The target is the uncharacterized protein AF_0476 from Archaeoglobus fulgidus.

Target sequence: MKSCKATKIEAVLTMDSKGQILLPKELRERAGLKAGDRLVAIAGCDENEEVCCLILVKAELVDEEMRSIIAPMLKGVVG

Starting binder sequence: SSKNKELFVKVFEIIEEKGGGEKKIHFIVIFPASVKKSTRKKFLKKLEKKLSKYAKKRGGKLNEIPLN

The predicted pose of the binder on its target:
């Protein structure tokens, strides 16, 4: 089993004024993303219950067990 | 302010071994640049712990994916 390494900046992306971002090809390939894939966006919250990030996961891979494991980190998630 | 906002991205990968092959689940975590580095690190550590537990329950493993 491979353990997680210390956190570092993995990529810097730019969001335009329309809220669009371009995911680099390398990221798409490593994350198994293809054109037409559907992603669920889940808000992540910090210790002050403020949204600090978005977590994207391919929609077909999200199940009830996954939601229950990460739900305590998430507030305001739409059911 | 700038025309575009920079985002910090981290990718986690869970690999589960199922009878006929591997199932890979990717979590792409996107932070606005305005989020403090300390907040990012704390959140990522907490998320890593939860994802590790999830992977363990399914007989899999958690990987970090470098993007460089």
């Amino acid at each position: 089993m491979k353990s997680c390494k210390a956190t570092k900046i993995e990529a810097v992306l730019t969001m335009d004024s329309k809220g669009q971002i371009l995911l680099p090809k390398e990221l798409r390939e490593r994350a198994g993303l293809k054109a037409g894939d559907r992603l669920v966006a889940i808000a992540g919250c910090d210790e002050n219950e403020e949204v600090c990030c978005l977590i994207l996961v391919k929609a077909e891979l999200v199940d009830e067990e996954m939601r229950s494991i990460i739900a305590p980190m998430l507030k305001g998630v739409v059911g | 302010s700038s025309k575009n906002k920079e985002l910090f991205v981290k990718v986690f990968e869970i690999i589960e071994e199922k009878g006929g092959g591997e199932k890979k689940i990717h979590f792409i975590v996107i932070f606005p640049a305005s989020v403090k580095k300390s907040t990012r690190k704390k959140f990522l550590k907490k998320l890593e712990k939860k994802l590790s537990k999830y992977a363990k329950k399914r007989g899999g493993k958690l990987n970090e994916i470098p993007l460089n």

Every structure and every verdict on binding here is computed rather than measured.

## Variant 1

True or false: relative to the reference (the best design so far, for now the starting binder), the mutations I25L, E48L and L62Y would favor binding?

Prediction: False; binding would be about the same. On the binder's second strand, Leu25 keeps Ile25's contact with target Leu61 but loses Met66. In its helix, Leu48 settles against target Cys4 and Lys5, while binder Tyr62 only grazes the target. The gains and losses may cancel, and the reference stands.

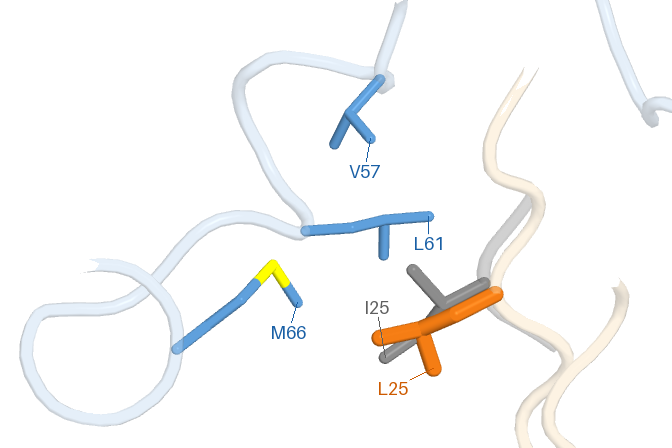
I25L beside target Val57, Leu61 and Met66, with the old side chain gray, the new one orange and the target's residues blue. Dashes in these pictures mark polar contacts in a single prediction; the discussion ignores those that don't recur across predictions.

## Variant 2

True or false: the H26Y, L47I, E48W variant would outperform the reference?

Prediction: False, the two would roughly tie. Binder His26 hydrogen-bonds to the backbone of target Arg30 and Ala31; tyrosine lies against both but bonds only to Arg30. Binder Ile47 holds target Ile55 and lets go of Met73, and binder Trp48 finds no lasting partner. None of these is kept.

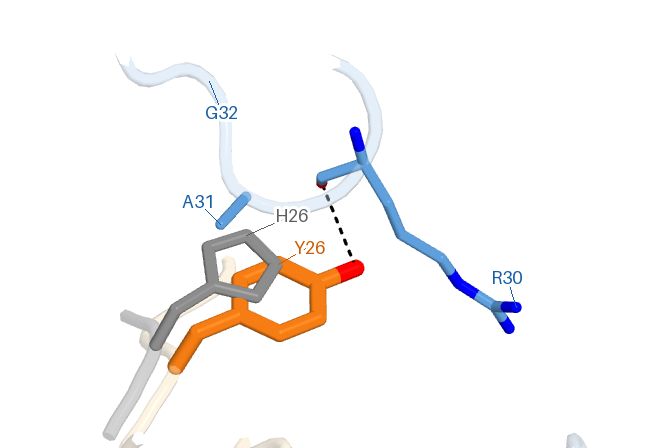
H26Y with target Arg30, Ala31 and Gly32.

## Variant 3

After K5M, V35F, R58H and N63Y, does binding go down?

Prediction: Yes, probably. Binder Met5 pairs its backbone with target Met15, binder Phe35 adds target Asp46, and binder Tyr63 reaches the target's N-terminus. But binder Arg58's salt bridges to target Asp63 and Glu65 give way to a hydrogen bond with Glu65. Histidine, being mostly uncharged, may suit this acidic patch less well.

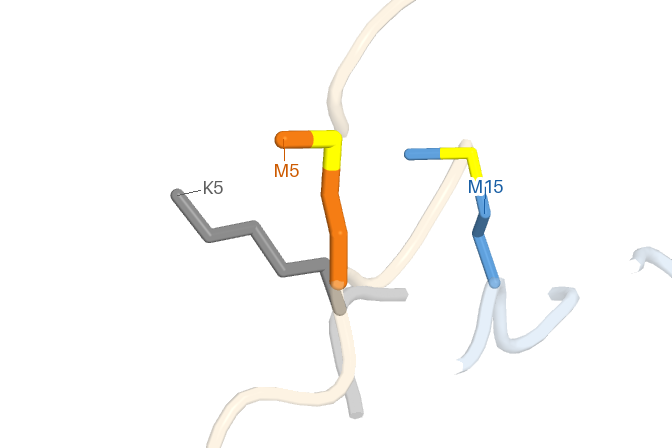
K5M next to target Met15.

## Variant 4

Is there any binding benefit from S2N, K23Q and F43V?

Prediction: Yes, a benefit, and this becomes the reference. In the binder's helix, Phe43 spreads across target Gly44, Cys45, Cys52, Cys53, Ile55 and Met73, whereas valine meets only Asp46 and Cys52. Binder Asn2 makes no stable contact, and binder Gln23 skims target Leu61 as lysine did. A smaller side chain at 43 may let the helix seat more comfortably, though the three mutations share the credit.

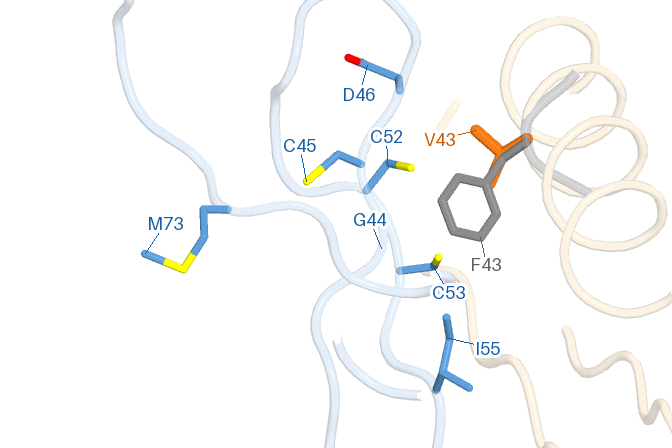
F43V among target Cys45, Asp46, Cys52, Cys53, Ile55 and Met73.

## Variant 5

True or false: relative to the reference, K50L would favor binding?

Prediction: False; binding would be essentially unaffected. Lys50, in the binder's helix, only brushes target Ile69 and Pro72, while leucine rests on Pro72 and Met73. That is a reasonable hydrophobic match, but contacts slip elsewhere, including binder Ile25 with target Met66, perhaps offsetting it.

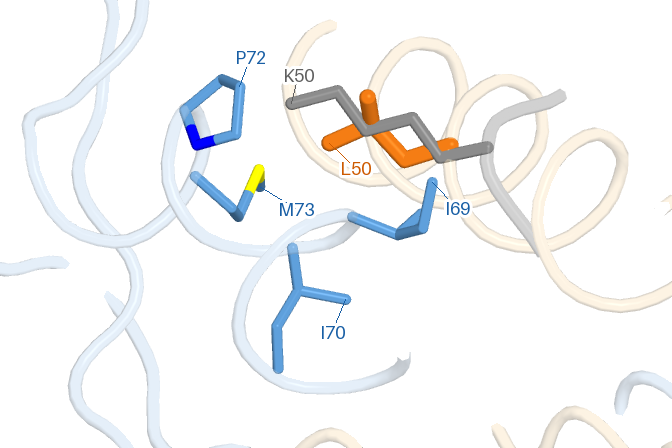
K50L near target Ile69, Ile70, Pro72 and Met73.

## Variant 6

True or false: the K10R, G59K, I65L variant would bind better than the reference?

Prediction: False, they would be about level. On the binder's first strand, Lys10 forms a salt bridge with target Glu10; arginine instead lies beside the like-charged target Lys8. Binder Lys59 has no steady partner, and binder Leu65 touches target Arg30 as isoleucine did. That salt bridge appears dispensable.

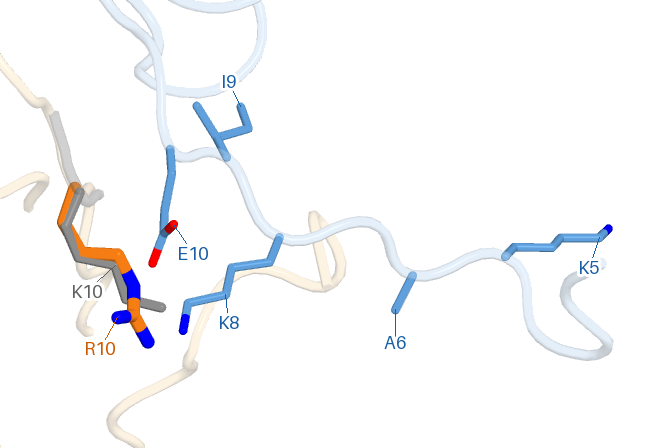
K10R with target Lys8, Ile9 and Glu10.

## Variant 7

Does binding fall after N4K, I30L and V43F?

Prediction: Yes, it falls. Binder Lys4 loses asparagine's contact with target Thr14, while binder Leu30 keeps its strand pairing and adds target Ile21. Binder Phe43 regains its broad footprint around target Cys52, Cys53 and Met73. Phenylalanine is again on the losing side, which suggests crowding, although this variant does not isolate it.

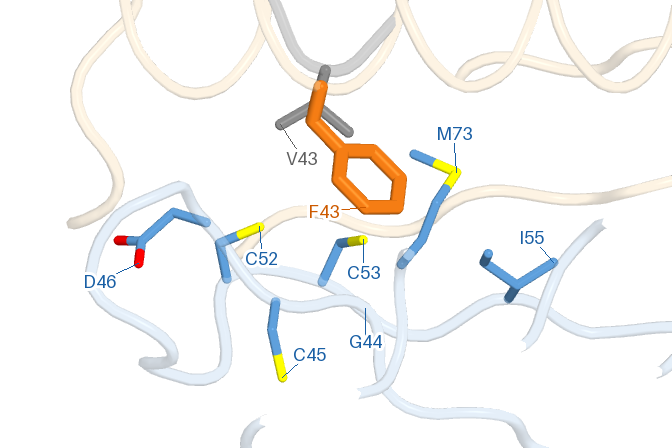
V43F among target Gly44, Cys45, Cys52, Cys53, Ile55 and Met73.

## Variant 8

Any binding benefit from K10W, T39R and R40Y?

Prediction: None; the set is a liability. Binder Trp10 lies along target Lys8, Ile9 and Glu10 but cannot form a salt bridge. Binder Arg39 gains one with target Asp46, while binder Tyr40 gives up arginine's contact with target Ile9. Binder Val9 and Val35 also lose packing, which may outweigh the new charge pair.

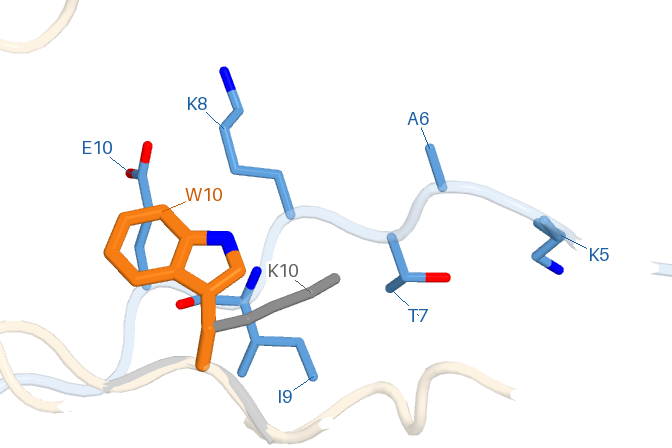
K10W alongside target Lys8, Ile9 and Glu10.

## Variant 9

True or false: I30L on its own would favor binding?

Prediction: True, slightly, and it joins the reference. Both residues at binder position 30 share a backbone hydrogen bond with target Leu54 and lean on Leu56, so the contacts do not explain the gain. The result does point to N4K, V43F or their combination with I30L as the trouble in variant 7.

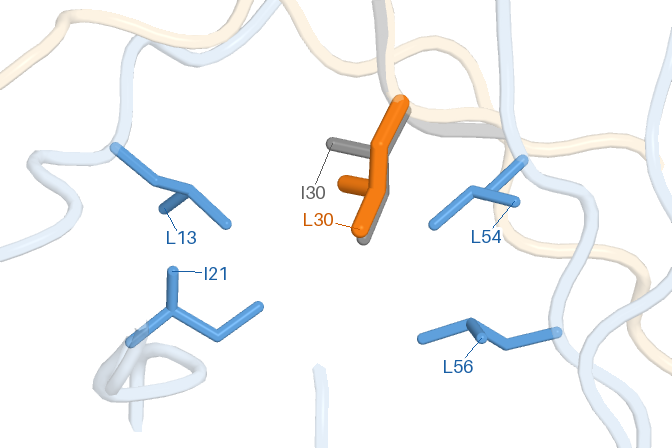
I30L with target Leu13, Ile21, Leu54 and Leu56.

## Variant 10

True or false: the K5N, F8I, K50L, S52A variant would outperform the reference?

Prediction: True, it would, and all four mutations carry forward. Binder Leu50 meets target Pro72 and Met73, and nearby binder Lys46 now engages both, hydrogen-bonding to the proline's backbone. Binder Asn5 preserves the backbone bond to target Met15, binder Ile8 has less contact with target Val12 than phenylalanine had, and binder Ala52 stays off the interface.

Since K50L alone only ties in variant 5, the gain seems to need the other changes. Alanine, for instance, generally favors a helix more than serine does.

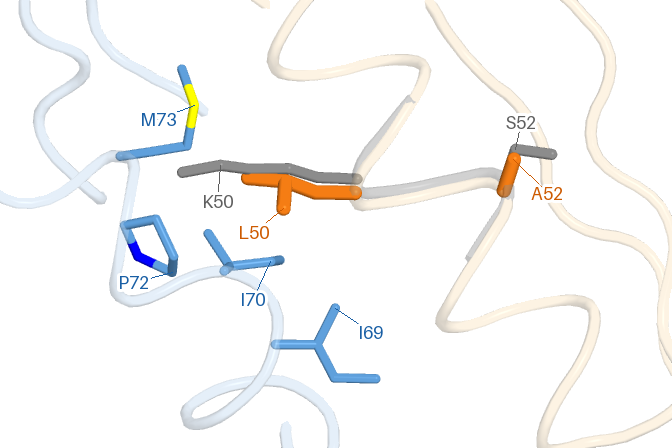
K50L and S52A with target Ile69, Ile70, Pro72 and Met73.

## Variant 11

With F27M, K53P and K57R, does binding weaken?

Prediction: Yes, it weakens. Binder Met27 reaches the same hydrophobic residues as phenylalanine, and binder Arg57 gains a salt bridge with target Glu65. Binder position 53 has no stable contact either way, but it sits in the helix, where proline cannot donate a backbone hydrogen bond. A distorted helix would fit binder Lys46 losing its hold on target Pro72.

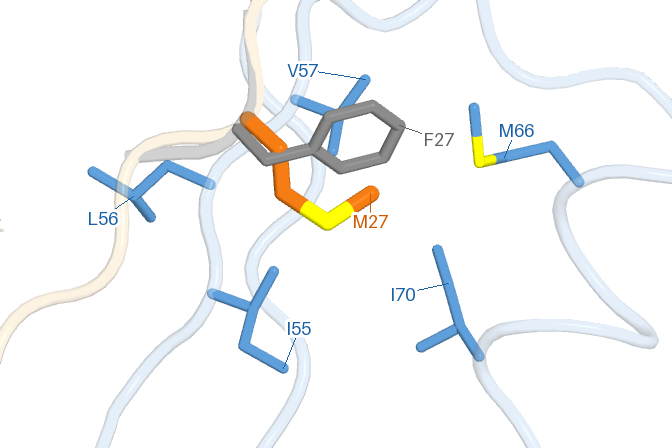
F27M amid target Ile55, Val57, Met66 and Ile70.

## Variant 12

Does K10R alone bring any binding benefit?

Prediction: No benefit, no harm. In this reference, binder Lys10 has no persistent contact with the target, and arginine finds none either. Exchanging one free positive side chain for another plausibly changes little, and lysine stays.

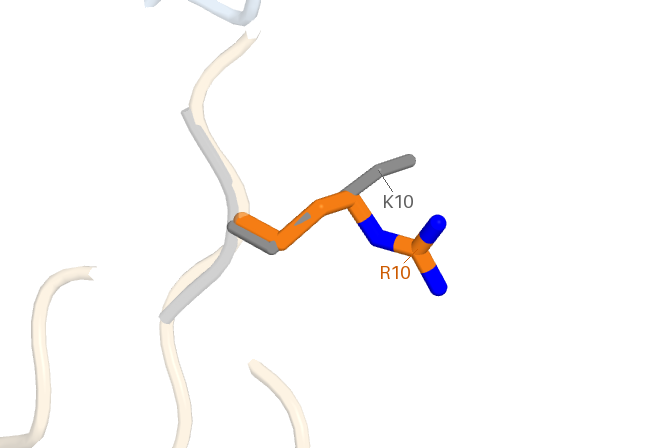
K10R, with no target residue near enough to draw.

## Variant 13

True or false: relative to the reference, F27I, V29Y, V35K and N68H would favor binding?

Prediction: False; they would disfavor it. Binder Phe27 spans target Ile55, Val57, Met66 and Ile70, whereas isoleucine reaches only Val57. Binder Tyr29 keeps target Cys53 but loses Ile55. In the binder's loops, Lys35 still meets target Cys52, and His68 comes away from target Ile9. Poorer coverage of the hydrophobic patch around target Ile55 is a likely cost.

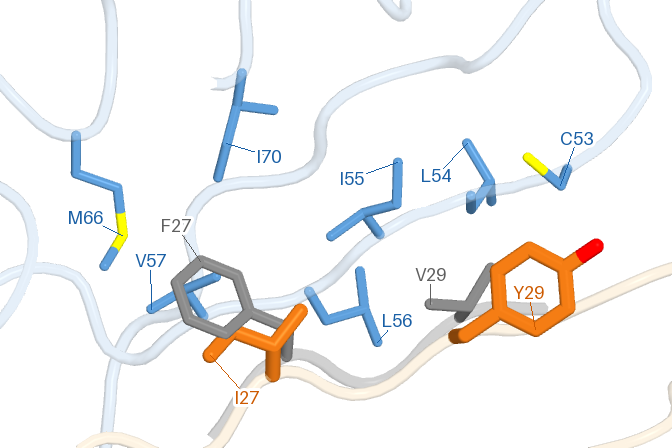
F27I and V29Y with target Cys53, Ile55, Val57, Met66 and Ile70.

## Variant 14

True or false: the V35I variant would beat the reference?

Prediction: False, the two would about tie. Val35, in a binder loop, sits against target Cys52, and the larger isoleucine only grazes it. The extra carbon apparently finds nothing useful to fill, so valine remains.

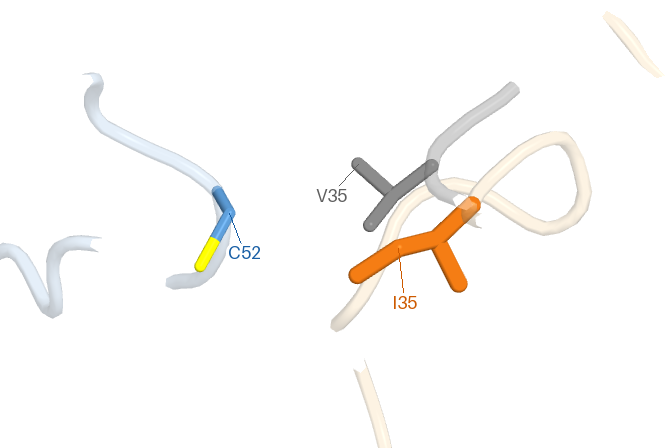
V35I beside target Cys52.

## Variant 15

Does binding drop after P32W?

Prediction: No, it stays about level. Pro32, at the end of the binder's second strand, hardly reaches target Cys52, while tryptophan covers Val51, Cys52 and Cys53. The contacts do not explain why this added packing earns nothing, and the mutation is not kept.

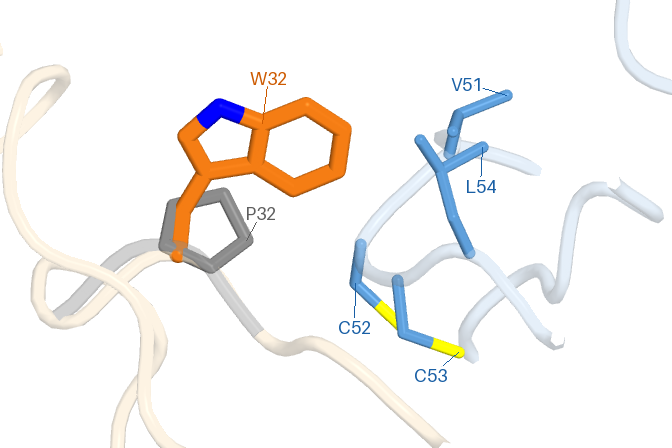
P32W with target Val51, Cys52, Cys53 and Leu54.

## Variant 16

Is there anything to gain in binding from F31L, T39N, V43L and I65Q?

Prediction: No, together they are a liability. Binder Leu31 keeps target Cys53 but loses Cys52, and binder Gln65 loses target Arg30. Binder Asn39 has no firm contact, while binder Leu43 adds target Cys53. The binder's Phe27, Val29 and Val35 each shed packing too, so shifting bulk from position 31 to 43 may unsettle this hydrophobic cluster.

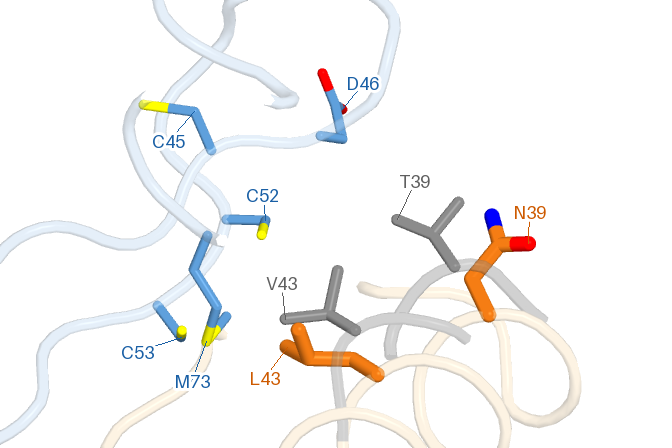
V43L and T39N near target Cys45, Asp46, Cys52, Cys53 and Met73.

## Variant 17

True or false: Q23L, H26V and V29I would favor binding over the reference?

Prediction: False; binding would hardly change. On the binder's second strand, Leu23 loses a faint contact with target Leu61, Val26 keeps target Ala31 but not Arg30, and Ile29 meets target Cys53 and Ile55 as valine did. Valine and isoleucine both suit strands, which may be why the set is tolerated.

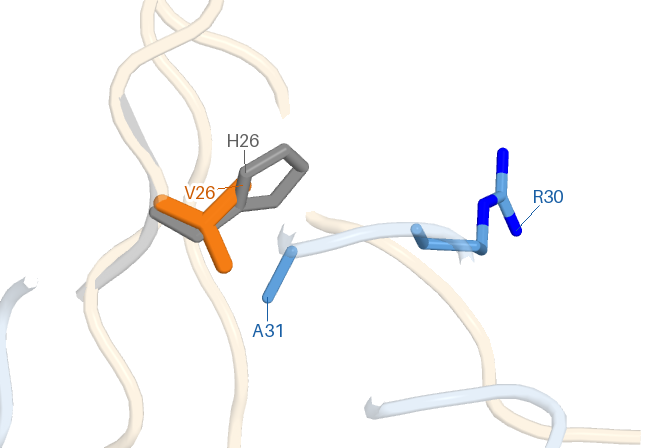
H26V with target Arg30 and Ala31.

## The resulting design

The best design is variant 10, which carries S2N, K5N, F8I, K23Q, I30L, F43V, K50L and S52A. It is predicted to bind far better than the start, and its interface is modelled with confidence.

Final binder sequence: SNKNNELIVKVFEIIEEKGGGEQKIHFIVLFPASVKKSTRKKVLKKLEKLLAKYAKKRGGKLNEIPLN

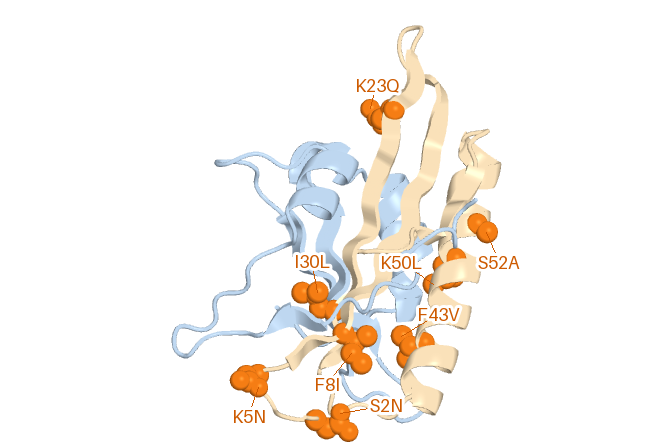
The whole final complex, with the target pale blue, the binder pale orange and side chains that differ from the start as orange spheres.

## What does this target want from a binder?

The predictions favor a binder that pairs backbone to backbone along two stretches of the target. Binder Asn5, Leu7 and Val9 bond to target Met15, Leu13 and Ala11, and binder Ile28 and Leu30 bond to target Leu56 and Leu54. The strand residues among these carry aliphatic side chains, with leucine slightly preferred to isoleucine at 30.

They also favor hydrophobic cover for the target's Cys52, Cys53, Ile55, Val57, Met66, Ile70 and Met73. The binder supplies aromatic rings at 27, 31 and 54, compact aliphatic side chains at 29, 35 and 43, and leucines at 47, 50 and 51. Positive charges suit the rim, where binder Arg58 meets target Asp63 and Glu65, and binder Lys42 meets target Glu47.

The predictions lean against more bulk at binder position 43, proline within the helix, and loss of the rings at 27 and 31 or, less surely, the charge at 58, though each warning comes from combined mutations. Extra contact alone, as with tryptophan at 32, is no promise of better predicted binding.